Side-chain requirements for a minibinder against a HEPN domain-containing protein

The target was a HEPN domain-containing protein from Nitrososphaerota, possibly a single domain of it, with the sequence: MAKTIDPKKASGYVTKAENSLMMAKIALEKEAYDSAVMSSVHSSINALDALTTSEIGRRSSGQHPDVLSLIMGILTKEEHDIISKQFSTLLGMKNQSEYQPDLMSLKDAENAIKWAERILKMVKSKLKI

The starting design was a 63-residue minibinder: SVEERARRFVERFREYRREKGEKGLAEEADRFAEEVLRIMEKSGLDEQVELVRRLAAEEAAAQ

Structure prediction before any mutation:
């Protein structure tokens, strides 16, 4: 049976994505680059959850990359290719930040914010907000 | 709708299979499609999986 979820629940995920992105930019200003990367990743996770919640009434319940398979039916091939690269790179940076003692660089933080911004912009476009 | 999404998945799987098939890799495309369906099942989207499988079978029979 089709599952329908109130679109307002998707708006909560959008708000969380926006708040995380704002915190990433603050962390960048404070030269806390690992924090900027992590907040950018959290922003993107919430953004994609907003998309799947709005469009299919579900969020991924597995590993973080699983959402990329779910959104194949929502995005064009070109959109999906771009988002997959950006999100996969962000998840790789999250892994590095969590498990390696070496600090993320300014460039890492700037790139993470850039990719999270692009993902959120695409999601908001699909949700027409 | 579930039907609209299922049709898009079938189209995307068909396109991918065609592209990989031109390189002799159609079996790889079939494995990819099965993995995507497994992820849908894990996410609680069994109705979508059933519909994708049905539409794919209908498309193949119409060939």
């Amino acid at each position: 049976m089709a599952k329908t979820i109130d679109p307002k629940k998707a708006s909560g995920y959008v708000t969380k994505a926006e708040n995380s992105l704002m915190m990433a930019k603050i962390a960048l200003e404070k030269e806390a680059y690992d924090s900027a990367v992590m907040s950018s990743v959290h922003s993107s996770i919430n953004a994609l959850d907003a998309l799947t919640t709005s469009e299919i009434g579900r969020r991924s319940s597995g590993q973080h990359p699983d959402v990329l398979s779910l959104i194949m039916g929502i995005l064009t091939k070109e959109e999906h290719d771009i988002i997959s690269k950006q999100f996969s790179t962000l998840l790789g940076m999250k892994n590095q930040s969590e498990y390696q003692p070496d600090l993320m660089s300014l460039k890492d933080a700037e790139n993470a914010i850039k990719w999270a911004e692009r993902i959120l912009k695409m999601v908001k476009s699909k949700l027409k907000i | 709708s579930v039907e609209e999404r299922a049709r898009r998945f079938v189209e995307r799987f068909r396109e991918y299979r065609r592209e990989k098939g031109e390189k002799g890799l159609a079996e790889e495309a079939d494995r990819f499609a099965e993995e995507v369906l497994r992820i849908m099942e894990k996410s609680g989207l069994d109705e979508q999986v059933e519909l994708v499988r049905r539409l794919a079978a209908e498309e193949a029979a119409a060939q």

The site comprised the target's Glu55 and Ile56, the loop that followed them, and a largely helical stretch from Asp66 to Asp81. From helix 1 of the starting binder, Arg5, Arg8 and Arg12 hydrogen-bonded to the target backbone, while Phe9 and Phe13 lay against target Met72. Helix 2 ran across target Met72, Ser69, Leu70 and Asp66, and the binder loop beyond it met target Arg58.

All structures and binding effects described here were computed, and none was measured experimentally. At each step, mutations were made in the current lead, the best binder design up to that point, and the variant was compared with it.

1. S43Y increased predicted affinity greatly and became the current lead. In helix 2 of the binder, Ser43 had touched only target Leu70. The tyrosine kept that contact, extended over target Arg58, Ser60 and Asp66, and hydrogen-bonded to Asp66, while its backbone bonded to Arg58. A large ring with a polar tip probably filled space that serine had left empty, outweighing the loss of a backbone hydrogen bond from binder Lys42 to target Ser61.

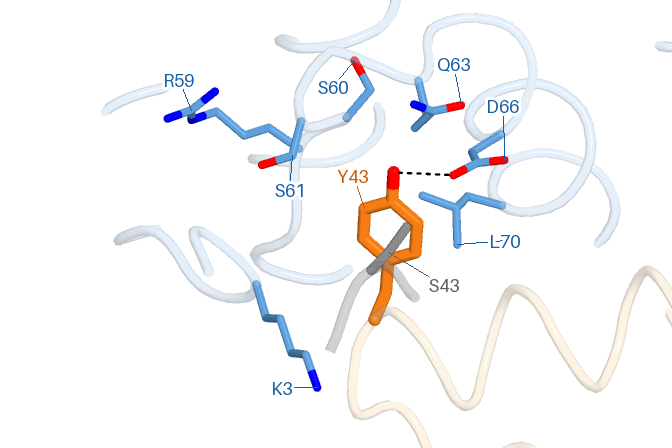
S43Y, with the old side chain in gray, the new one in orange, and target residues including Ser60, Asp66 and Leu70 in blue. In every panel, a dashed line is a polar contact in that particular model; a bond that most other predictions lack is treated as absent in the text.

2. With R8K+V36L, predicted affinity fell sharply, and the pair was dropped. Binder Arg8 had hydrogen-bonded to the backbone of target Gly73 and Ile74, whereas lysine, with its smaller charged group, bonded only to Ile74. In helix 2, Leu36 preserved the valine's contacts with target Ser69 and Met72 and added a backbone bond to Ser69. Either the lost guanidinium group or the bulkier leucine could have been responsible.

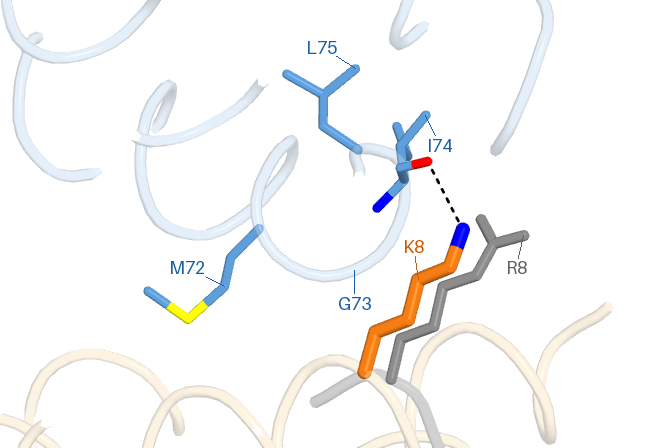
R8K beside target Gly73 and Ile74.

3. R12Y left predicted affinity about the same, so the current lead stood. The binder's arginine had hydrogen-bonded to the backbone of target Met72 and Leu75. Tyrosine bonded instead to target His80 and Asp81, still resting on Met72 and Lys77, and nearby binder Phe9 lost contact with target Gly73. The gains and losses appeared to cancel.

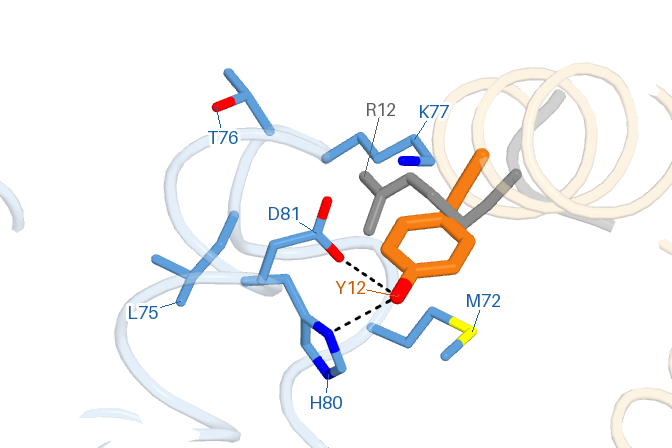
R12Y among target Met72, Lys77, His80 and Asp81.

4. Y43A caused the modelled interface to deteriorate severely and was not kept. The variant could not be placed reliably on the target. A methyl group could replace neither the tyrosine's broad contact with target Arg58, Ser60 and Leu70 nor its hydrogen bond to Asp66, which suggested that the ring anchored this end of the binder.

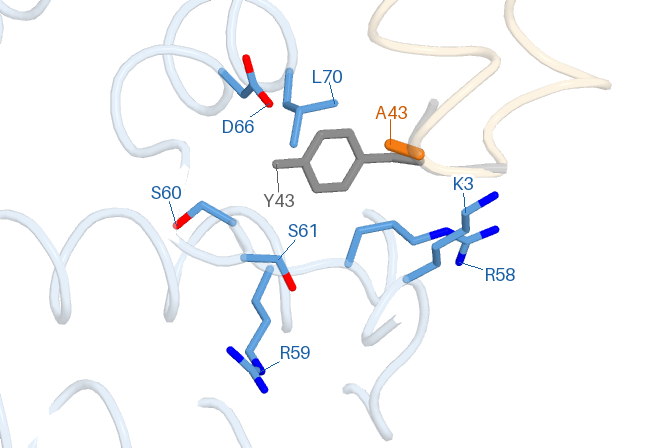
Y43A laid onto the earlier design's pose, near target Arg58, Ser60, Asp66 and Leu70.

5. Predicted affinity decreased with R5A, and the arginine was retained. Near the start of helix 1, binder Arg5 had contacted target Ile56 and Gly73 and hydrogen-bonded to the backbone of Glu55. Alanine reached only Gly73, so the position seemed to need a side chain long enough to span these parts of the target.

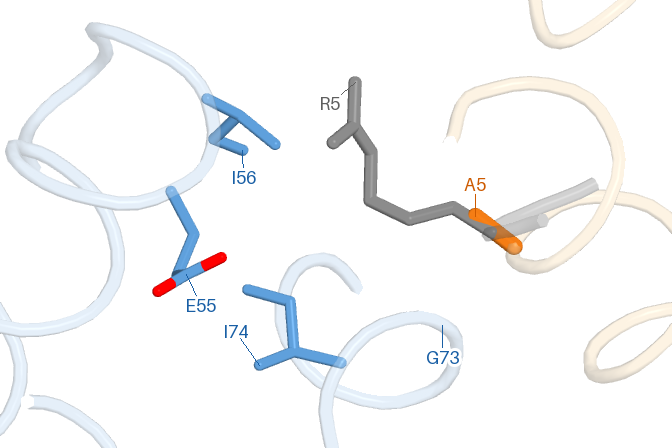
R5A with target Glu55, Ile56 and Gly73.

6. K42E+Y43A produced a large fall in predicted affinity and was discarded. The mutations removed both the binder lysine that formed a salt bridge with target Asp66 and the adjacent tyrosine, and no dependable binding arrangement emerged. Because Y43A alone had done similar damage, this step revealed little about glutamate at position 42.

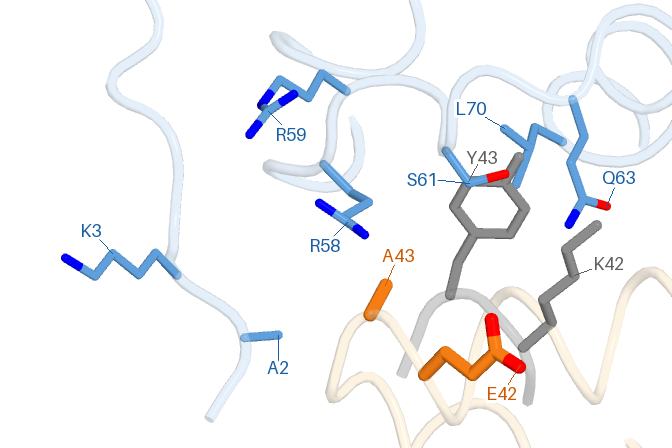
K42E+Y43A near target Lys3, Arg58, Gln63 and Leu70.

7. R12H raised predicted affinity and was carried forward. Binder His12 preserved the arginine's hydrogen bonds to the backbone of target Met72 and Leu75, along with its packing against Met72 and Lys77, and also reached His80. The compact imidazole ring may have helped by adding this contact without surrendering the backbone bonds, as tyrosine had in step 3.

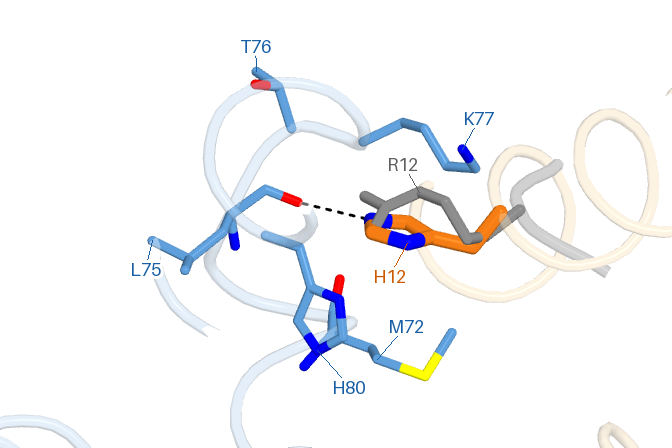
R12H beside target Met72, Leu75, Lys77 and His80.

8. K42R made no appreciable difference to predicted affinity and was not adopted. Arginine at this helix 2 position maintained the salt bridge to target Asp66 and added a hydrogen bond to target Gln63. A bond made by a flexible polar side chain competes with water, which might explain why the addition brought no clear benefit.

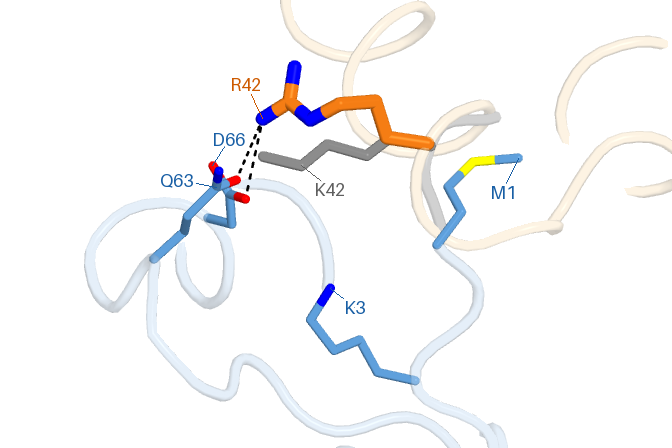
K42R with target Lys3, Gln63 and Asp66.

9. After F32V, predicted affinity was essentially unchanged, and the current lead kept its phenylalanine. Binder Phe32 had reached from helix 2 to target Met72, whereas the shorter valine made no persistent contact with the target. Binder His12 also lost its bonds to the target backbone. The ring at position 32 thus appeared dispensable, although the contacts did not explain why these losses cost so little.

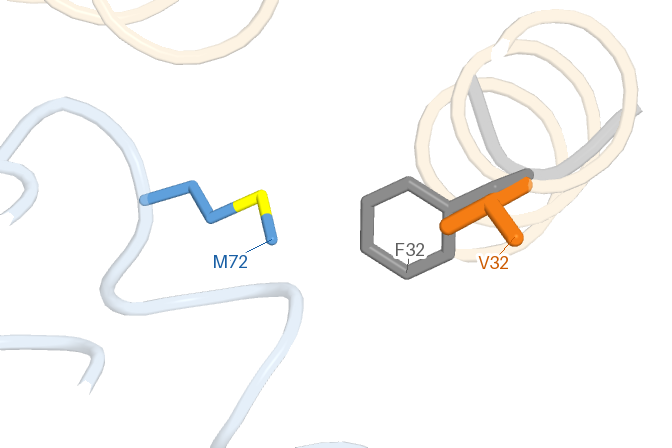
F32V next to target Met72.

10. Predicted affinity rose with E19Q+K42E, and both mutations entered the current lead. In helix 1, Gln19 only grazed target Lys77, with which Glu19 had formed a salt bridge. In helix 2, Glu42 replaced the salt bridge to target Asp66 with a close approach of like charges. Both changes looked unfavorable, so the contacts did not account for the gain, and neither mutation could be credited separately.

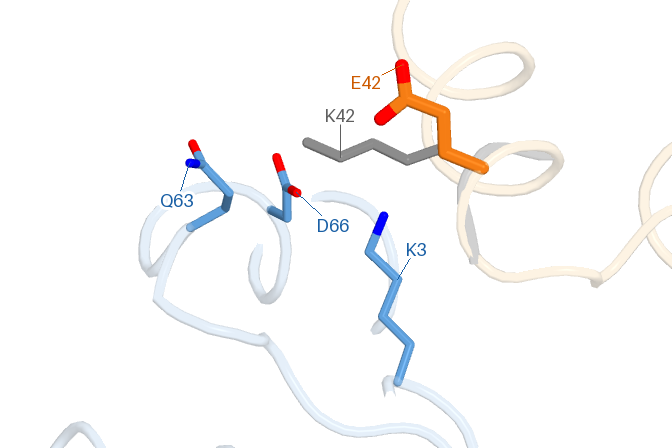
K42E near target Lys3, Gln63 and Asp66.

11. F9V+Q19E held predicted affinity roughly level and was not carried forward. Binder Val9 still touched target Met72 but, unlike phenylalanine, fell short of Gly73, while binder Glu19 restored the salt bridge to target Lys77. Elsewhere, binder Arg8 gained a bond to the backbone of target Gly73, and binder Tyr43 lost its packing against target Arg58. A smaller hydrophobic residue seemed acceptable at position 9, though the mutations might have offset each other.

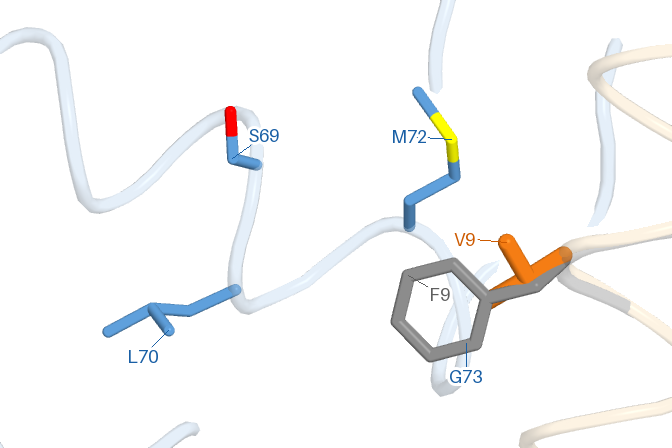
F9V beside target Met72 and Gly73.

12. The modelled interface deteriorated markedly with F9S+L45Q, which was set aside. Binder Ser9 scarcely reached target Met72 and Gly73, which the phenylalanine had covered, and Gln45 in the binder loop lay against target Ile56, whereas leucine had met Arg58. Binder His12 also lost its bonds to the target backbone. Each mutation replaced a hydrophobic side chain with a polar one, a plausible cost that could not be apportioned between them.

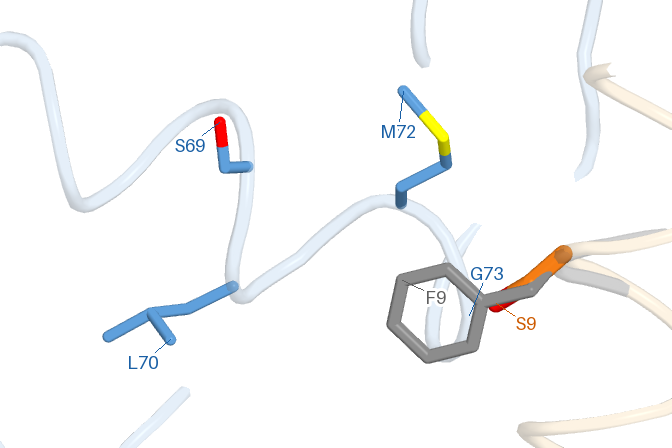
F9S with target Ser69, Met72 and Gly73.

13. H12Y lowered predicted affinity steeply, leaving the current lead as it was. Tyrosine retained the contacts with target Met72, Lys77 and His80 and hydrogen-bonded to His80, but gave up the histidine's bonds to the backbone of Met72 and Leu75. The bond to target Asp81 seen in step 3 did not form, and binder Phe9 again lost target Gly73. In these surroundings, the larger ring apparently recovered too little of what it displaced.

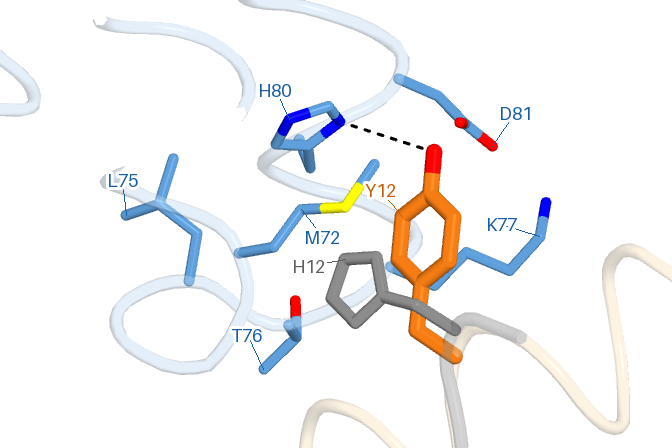
H12Y among target Met72, Leu75, His80 and Asp81.

14. R5T+L45V brought a large decrease in predicted affinity, and neither mutation was kept. Binder Thr5 touched target Gly73 but no longer Ile56, much like alanine in step 5. Binder Val45 lost the leucine's contact with target Arg58 and only brushed Ile56, while binder Tyr43 ceased to pack against target Lys3 and Arg58. Shortening both side chains probably loosened this edge of the interface.

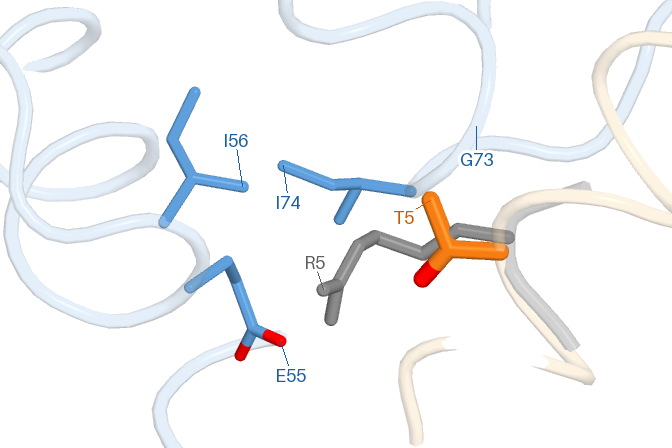
R5T near target Glu55, Ile56 and Gly73.

15. With I39Q, the modelled interface deteriorated greatly, and the variant was rejected. Binder Ile39, a helical turn from Tyr43, had rested against target Asp66 and Ser69. With glutamine there, the binder's position on the target became uncertain. Although those target residues were polar, a branched hydrophobic side chain seemed to seat helix 2 better than a flexible amide.

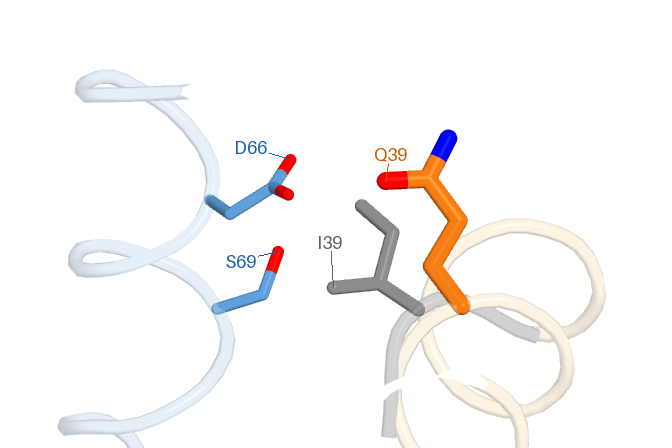
I39Q superimposed on the earlier design's pose, with target Asp66 and Ser69.

16. F9V+H12Y increased predicted affinity, and the variant became the current lead. Binder Tyr12 exchanged the histidine's bonds to the target backbone for bonds to target His80 and Asp81. Binder Val9 kept contact with target Met72 but left Gly73, to whose backbone binder Arg8 now bonded. Only F9V distinguished this variant from that of step 13, so valine had made the difference in the presence of tyrosine. Less bulk one helical turn away may have allowed the ring to settle toward target Asp81.

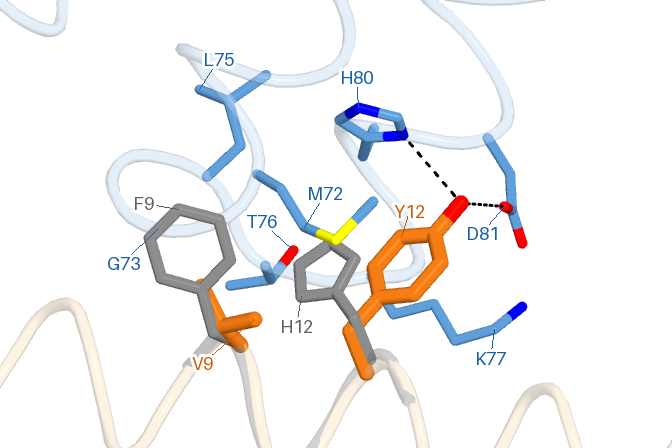
F9V+H12Y with target Met72, Gly73, His80 and Asp81.

17. Predicted affinity fell far below that of the current lead with M40Y+Y43V, which was dropped. In helix 2, Met40 had made only glancing contact with the target, whereas Tyr40 lay against target Ser69 and Leu70 and bonded to the Ser69 backbone. Binder Val43, however, kept only its backbone bond to target Arg58. The new ring apparently could not compensate for the one removed, although a cost from M40Y itself was not excluded.

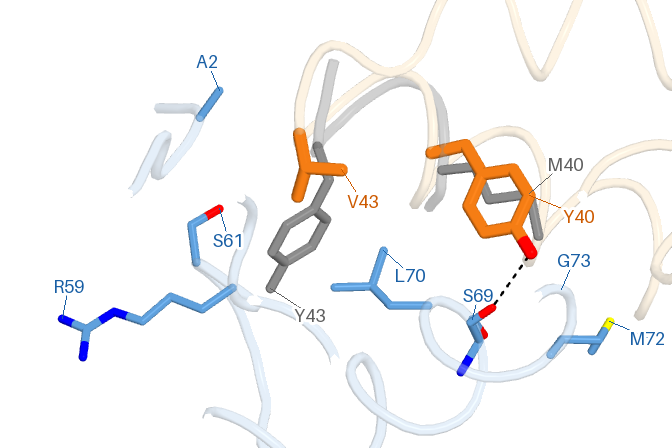
M40Y+Y43V near target Ser61, Ser69 and Leu70.

18. Y43N+G44Y decreased predicted affinity substantially and was not retained. Binder Asn43 hydrogen-bonded to target Ser61 and touched Leu70, but lacked the tyrosine's broad packing and its bond to Asp66. In the binder loop, Tyr44 leaned on target Arg58 without the backbone bond that glycine had made, and binder Leu45 shifted from that arginine to target Ile56. Loss of the ring at position 43 was a likely cause, though replacing the flexible glycine may also have strained the loop.

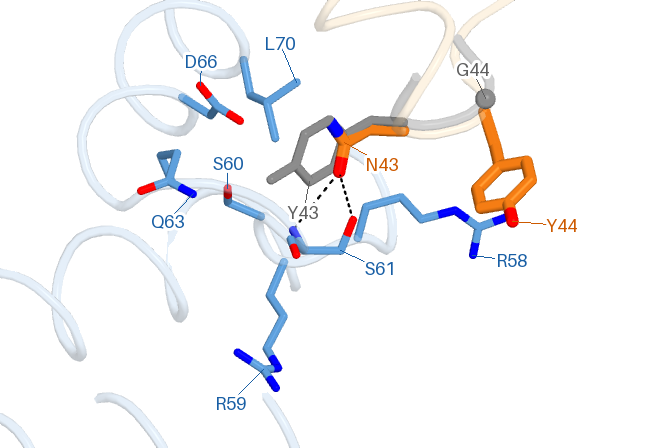
Y43N+G44Y beside target Arg58, Ser61, Asp66 and Leu70.

19. R8Y+M40Y led to a severe deterioration of the modelled interface, and the current lead stood. No trustworthy placement was obtained, so the new contacts were unknown. Binder Arg8 had hydrogen-bonded to the backbone of target Gly73 and Ile74, an arrangement tyrosine was unlikely to reproduce, while binder Met40 had hardly engaged the target. As in step 2, the result was consistent with a need for arginine at position 8 but did not isolate it.

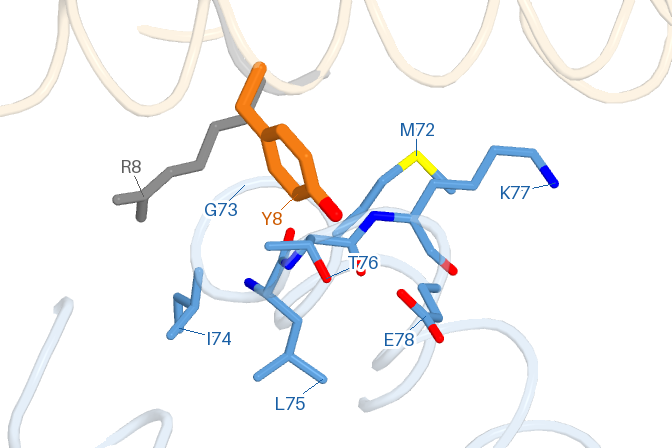
R8Y laid onto the earlier design's pose, near target Gly73, Ile74 and Leu75.

The best design overall came from step 16 and differed from the start by F9V+R12Y+E19Q+K42E+S43Y. Its interface was modelled with confidence, and its predicted affinity was far higher than that of the starting design.

Its sequence was: SVEERARRVVEYFREYRRQKGEKGLAEEADRFAEEVLRIMEEYGLDEQVELVRRLAAEEAAAQ

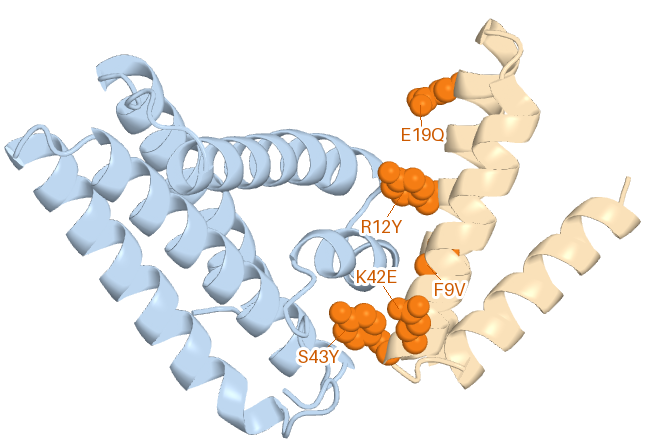
The whole final complex, with the target in pale blue, the binder in pale orange, and side chains that differ from the start as orange spheres.

The predictions most clearly favored tyrosine at binder position 43, where it covered target Lys3, Arg58, Ser60 and Leu70 and hydrogen-bonded to Asp66. Every design with a smaller residue there fared much worse than its tyrosine counterpart. Nearby, the hydrophobic Ile39 of the binder was strongly preferred to glutamine. Binder Gly44 and Leu45 completed the contact with target Arg58, although the case for keeping them rested on paired mutations.

In helix 1, the predictions favored a long side chain at position 5, where arginine reached target Ile56, and probably arginine at position 8, to bond to the backbone of target Gly73 and Ile74. Binder positions 9 and 12 were best chosen together, with a hydrophobic residue at 9 against target Met72 and a hydrogen-bonding ring at 12. Phenylalanine was best paired with histidine, which engaged the target backbone. Valine with tyrosine, which engaged target His80 and Asp81, did better still.

Binder position 32 tolerated a smaller side chain, and salt bridges from positions 19 and 42 were not required for the highest predicted affinity. The changes to avoid, on these predictions, were shrinking binder residue 43 or 5, placing glutamine at 39, and replacing His12 with tyrosine while Phe9 remained. Less certainly, they also argued against replacing binder Arg8 or introducing polar side chains at positions 9 and 45.